Designing a minibinder for bacterial S-adenosylmethionine decarboxylase

An aspartate stands out among the histidines, aromatic rings and aliphatic side chains on one beta-sheet face of bacterial S-adenosylmethionine decarboxylase, an enzyme of polyamine synthesis. That face is the site for a 64-residue minibinder. All structures and binding effects here are inferred by computation, not observed.

Target sequence: MARDDYKRTEINGIKYYGKHLMLTAVACNENLLSIEKLSMFVKEMIPKIDMVSFGDLVIHRFGEGKEVGISAVQLIVTSAITIHTNDGARDMYLDVFSCKWYDENIIVDMVKEFFAPESMHVANVLRR

Starting binder: SAKYTKQQIALVIDAMVDHPASHHYYMNPDAGPDEPFDYDKARSRAIAFVRSAKKEGGIEEIDQ

Initially, the binder's first strand lies against target Gly55, Asp56 and Val58. Its first helix runs from target Phe54 and Leu75 to Asp95, and its second covers target His60 and Phe62. Every substitution is made in the binder, and each mutant is built on and compared with the running best.

Problem: What follows from changing proline 29 to phenylalanine and phenylalanine 49 to threonine?

Solution: The pair is predicted to be very damaging, leaving no reliable pose, so the starting design stays. Binder Pro29 touches target Lys66, while Phe49 nestles among target Val58, His60, Phe62 and Ser71. Threonine is probably too small to replace that ring, though the loop substitution may also matter.

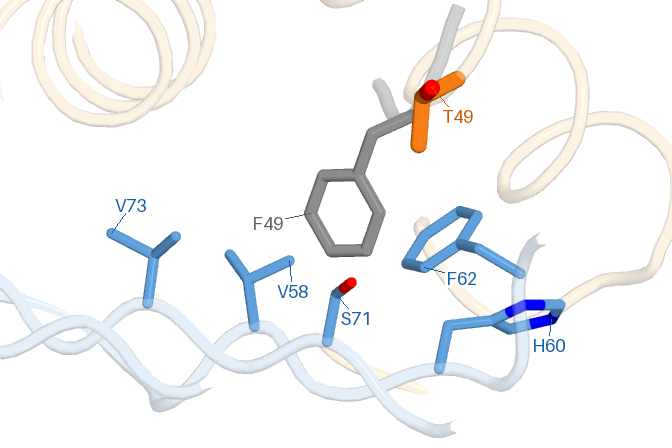
Phenylalanine 49 to threonine near target Val58, His60 and Phe62, with the old side chain gray, the new one orange and target residues blue. In every panel, a dashed line is a polar contact in that particular model; a bond that most other predictions lack is treated as absent in the text.

Problem: How does alanine 15 to leucine fare with phenylalanine 49 to methionine?

Solution: The modelled interface deteriorates sharply, and the mutant is dropped without a trustworthy pose. Binder Ala15 only grazes target Val73, Ala80 and Thr82, where leucine may lack room. Methionine keeps position 49 hydrophobic but lacks a flat ring. Either could be responsible.

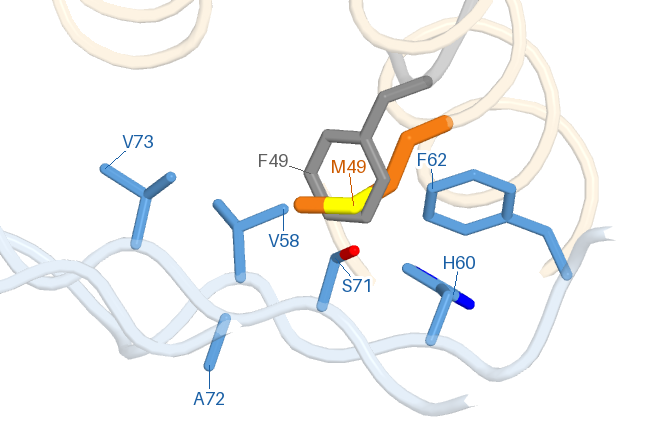
Phenylalanine 49 to methionine beside target Val58, His60, Phe62 and Ser71.

Problem: What about tyrosine 4 to leucine and serine 22 to tyrosine?

Solution: This mutant is predicted to bind far better and becomes the running best. Leu4 gives up the tyrosine's hydrogen bond to the target Asp56 backbone but rests against Gly55, Asp56 and Val58. Tyr22 trades the serine's hydrogen bond to target Asp95 for contact with His84. Binder Lys3 gains a backbone hydrogen bond to target Asp56, while Ala2 reaches target Val58 and Gln8 reaches target Leu75. The strand seems to seat more closely, but neither substitution can claim sole credit.

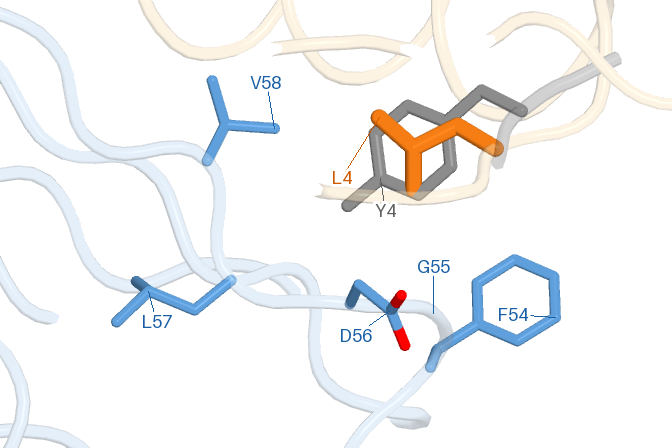
Tyrosine 4 to leucine against target Gly55, Asp56 and Val58.

Problem: What happens with alanine 2 to asparagine and alanine 15 to proline?

Solution: Affinity is expected to fall steeply, no dependable pose emerges, and neither is kept. Binder Ala2 fits against target Asp56 and Val58, where a larger polar group may be awkward. Proline cannot donate a backbone hydrogen bond and may distort the first helix.

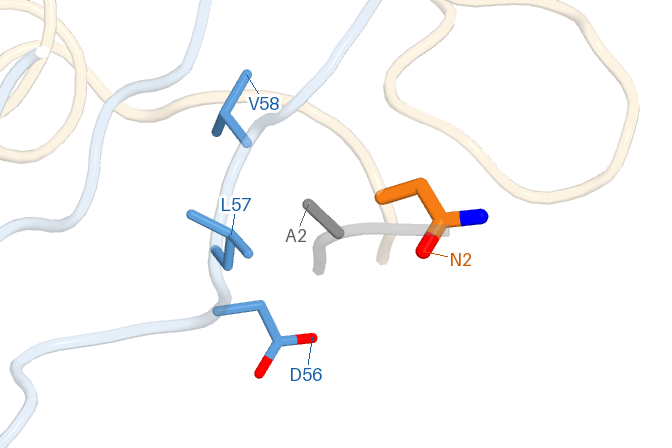
Alanine 2 to asparagine near target Asp56 and Val58, laid onto the earlier pose.

Problem: How do alanine 53 to histidine and glutamate 56 to leucine affect binding?

Solution: They are predicted to diminish it greatly, with no convincing placement, and are discarded. Both original residues touch target His60, and binder Glu56 hydrogen bonds to it. Leucine cannot make that bond, and a new histidine could crowd the ring.

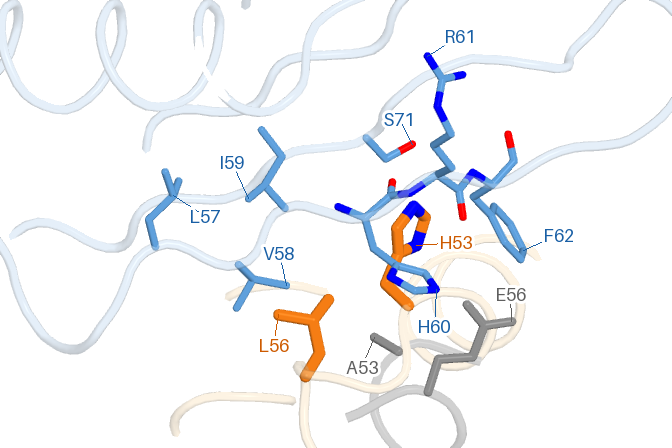
Alanine 53 to histidine and glutamate 56 to leucine around target His60, laid onto the earlier pose.

Problem: What comes of lysine 3 to arginine with methionine 16 to lysine?

Solution: The mutant is predicted to bind much worse, lacks a credible pose and is set aside. Binder Lys3 bonds to target Asp56 through its backbone, which arginine could also do. The likelier cause is position 16, where a charge replaces methionine against hydrophobic target Val73.

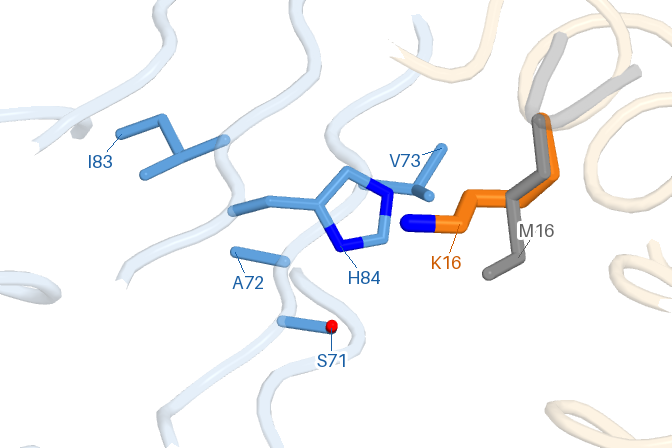
Methionine 16 to lysine near target Val73 and His84.

Problem: What is the effect of histidine 23 to arginine and glycine 58 to serine?

Solution: The modelled interface improves, and both are carried forward. Unlike the glycine, Ser58 touches and hydrogen bonds to target His60, while binder Glu56 loses its own bond to that ring. Binder Met16 gains contact with target His84. Neither residue at position 23 makes lasting contact in this pose, so serine is the more visible explanation, though it is not tested alone.

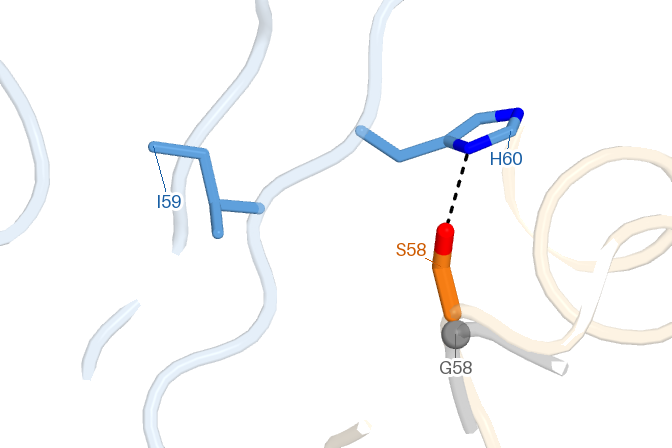
Glycine 58 to serine beside target Ile59 and His60.

Problem: What does alanine 15 to isoleucine do?

Solution: It is expected to reduce affinity, so alanine stays. Isoleucine presses on target Ala80, which alanine only brushes, but binder Met16 loses contact with target His84 and His19 no longer rests against target Asp95. The added bulk may prop the helix away from the sheet.

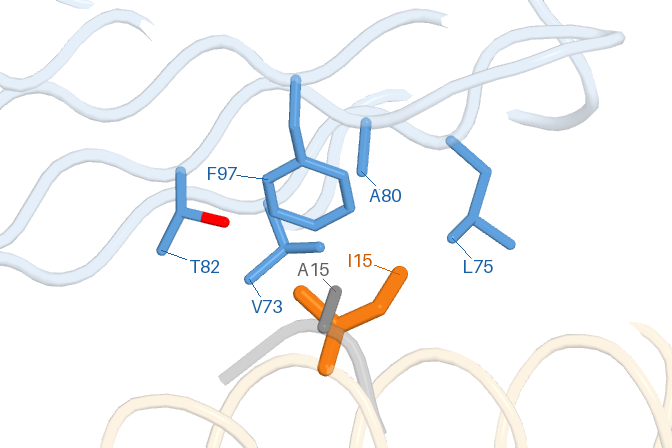
Isoleucine replacing alanine 15 among target Val73, Ala80 and Thr82.

Problem: What happens on changing leucine 4 to alanine?

Solution: This is predicted to be severely damaging, with no reliable pose, and leucine is retained. A methyl group presumably cannot cover target Gly55, Asp56 and Val58 as leucine does.

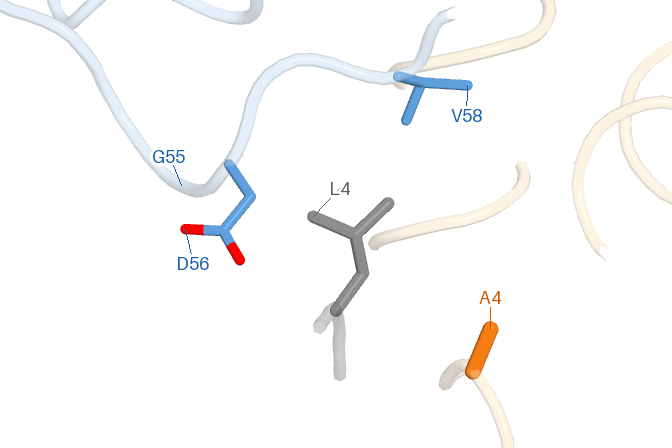
Leucine 4 to alanine near target Gly55, Asp56 and Val58, laid onto the earlier pose.

Problem: How does alanine 2 to asparagine fare with serine 52 to tryptophan?

Solution: The modelled interface deteriorates markedly, and the running best stands. Asn2 hydrogen bonds to the target Asp56 backbone but leaves Val58. Trp52 lies against target His60 and Phe62 without the serine's hydrogen bond to His60. The pose shifts, costing binder Lys3 its backbone bond, Leu4 its contact with target Val58 and Gln8 its contact with target Leu75. Either larger side chain could be displacing the binder.

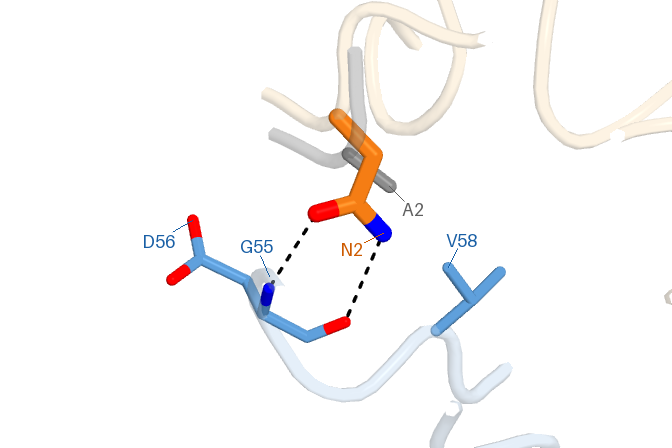
Alanine 2 to asparagine beside target Gly55 and Asp56, with the old binder laid onto the new pose.

Problem: What about serine 1 to alanine?

Solution: It is predicted to be tolerated, with essentially no change, and is not adopted. Either residue at this chain end merely skims target Asp56.

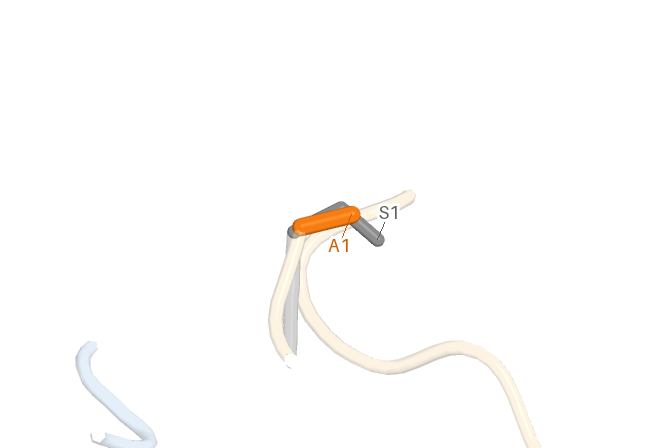
Serine 1 to alanine, with no target residue close enough to draw.

Problem: What results from alanine 2 to asparagine with proline 29 to glutamate?

Solution: The mutant is predicted to bind worse and is dropped. Asn2 loses alanine's fit against target Asp56 and Val58, while position 29 has no persistent contact before or after. Binder Val12 and Pro20 gain contacts with target Val58 and Asp95 respectively, but Met16 leaves target His84 and Ala48 leaves target Phe62. Asparagine is suspect, since every mutant carrying it fares poorly, but it always has a partner.

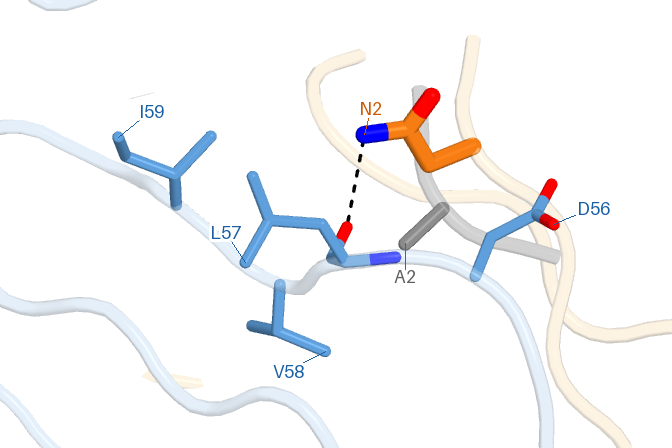
Alanine 2 to asparagine near target Asp56, Leu57 and Ile59.

Problem: How does leucine 4 to glutamate fare?

Solution: Predicted binding diminishes drastically, no trustworthy pose remains, and leucine stays. A carboxylate probably suits neither hydrophobic target Val58 nor acidic Asp56. Together with the alanine result, this suggests a need for nonpolar bulk.

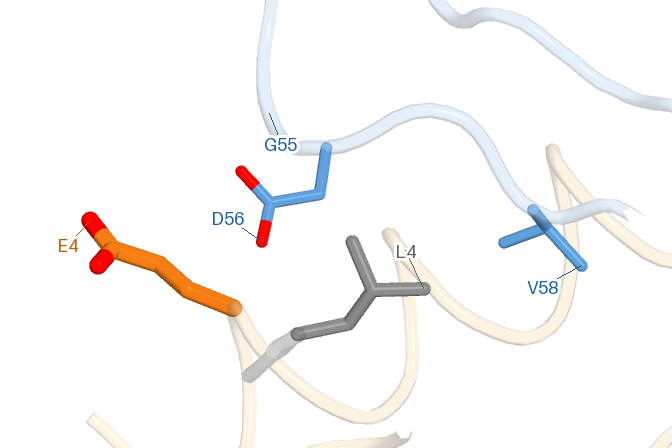
Leucine 4 to glutamate near target Asp56 and Val58, laid onto the earlier pose.

Problem: What follows from proline 20 to glutamate?

Solution: The substitution is predicted to boost binding greatly and joins the running best. Neither residue holds a steady target contact, so the effect appears indirect: removing proline may let the first helix settle differently. The pose shifts, and binder Tyr22 meets target His20 and Arg127, hydrogen bonding to the latter. Binder Arg23 now engages the sheet around target Asp95. The gain comes despite losing binder Arg45's salt bridge to target Glu67, Met16's contact with target His84 and Ala48's with target Phe62.

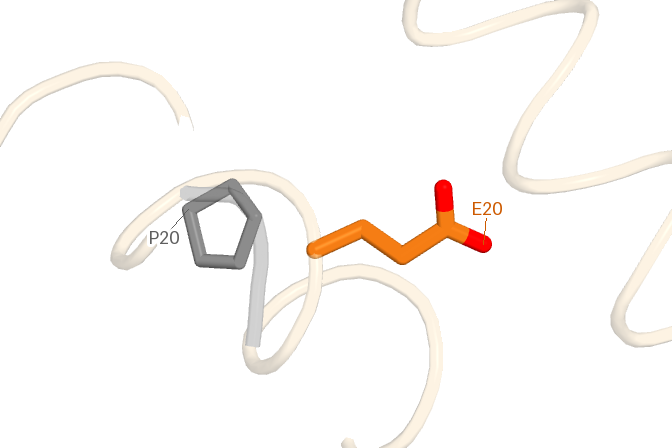
Proline 20 to glutamate, with no target residue near enough to show.

Problem: What do leucine 11 to phenylalanine and arginine 23 to leucine do?

Solution: They are expected to reduce affinity and are not kept. Phe11 touches target Phe54 and Leu75, just as leucine does. Binder Arg23, however, lies against target Met22 and Tyr93, forms a salt bridge with Asp95, and hydrogen bonds to Thr24 and the backbones of Leu23 and Leu94. Its replacement holds none of these, the probable cause of the decline. Binder Tyr22 also loses target Arg127, and Met27 loses target Met22.

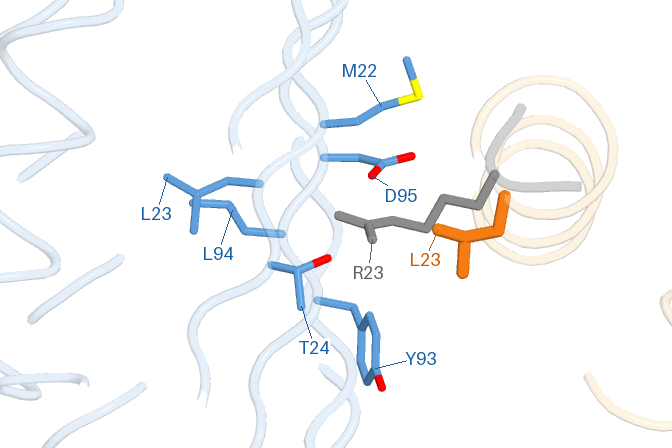
Arginine 23 to leucine near target Met22, Thr24, Tyr93 and Asp95.

Problem: What comes of histidine 19 to methionine and serine 58 to alanine?

Solution: The pair is predicted to be tolerated, binding about equally, so the running best is unchanged. Met19 gives up hydrogen bonds to target Thr82 and Asp95 and contact with His84 and Tyr93, but reaches His20, Ala80 and Phe97. Ala58 touches target His60 without hydrogen bonding, and binder Tyr22 loses its bond to target Arg127. New nonpolar contact may offset the lost bonds.

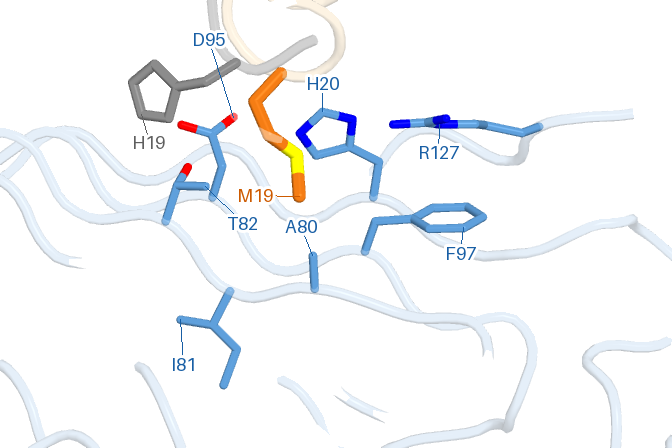
Histidine 19 to methionine among target His20, Thr82, Asp95 and Phe97.

The overall best carries Leu4, Glu20, Tyr22, Arg23 and Ser58. Its modelled interface is confident, and it is predicted to bind far better than the start.

Final binder: SAKLTKQQIALVIDAMVDHEAYRHYYMNPDAGPDEPFDYDKARSRAIAFVRSAKKEGSIEEIDQ

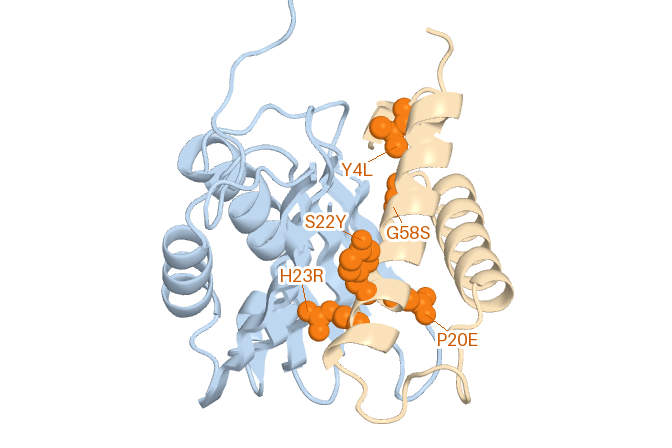
The final complex, with the target pale blue, the binder pale orange and side chains that differ from the start as orange spheres.

For this target, the predictions favor leucine at binder position 4 over target Gly55 to Val58, and a small Ala15 against the sheet. They favor glutamate over proline at 20, accompanied in the resulting pose by Arg23 at target Asp95 and Tyr22 at Arg127. Paired substitutions suggest, less firmly, keeping Ala2 small, Met16 nonpolar against target Val73, Phe49 aromatic beside target Phe62, and small or polar residues around target His60. Binder positions 1, 19 and 58 appear more forgiving. The things to avoid are alanine or an acid at 4, bulk at 15, crowding at target His60 and, probably, proline in this stretch of the first helix.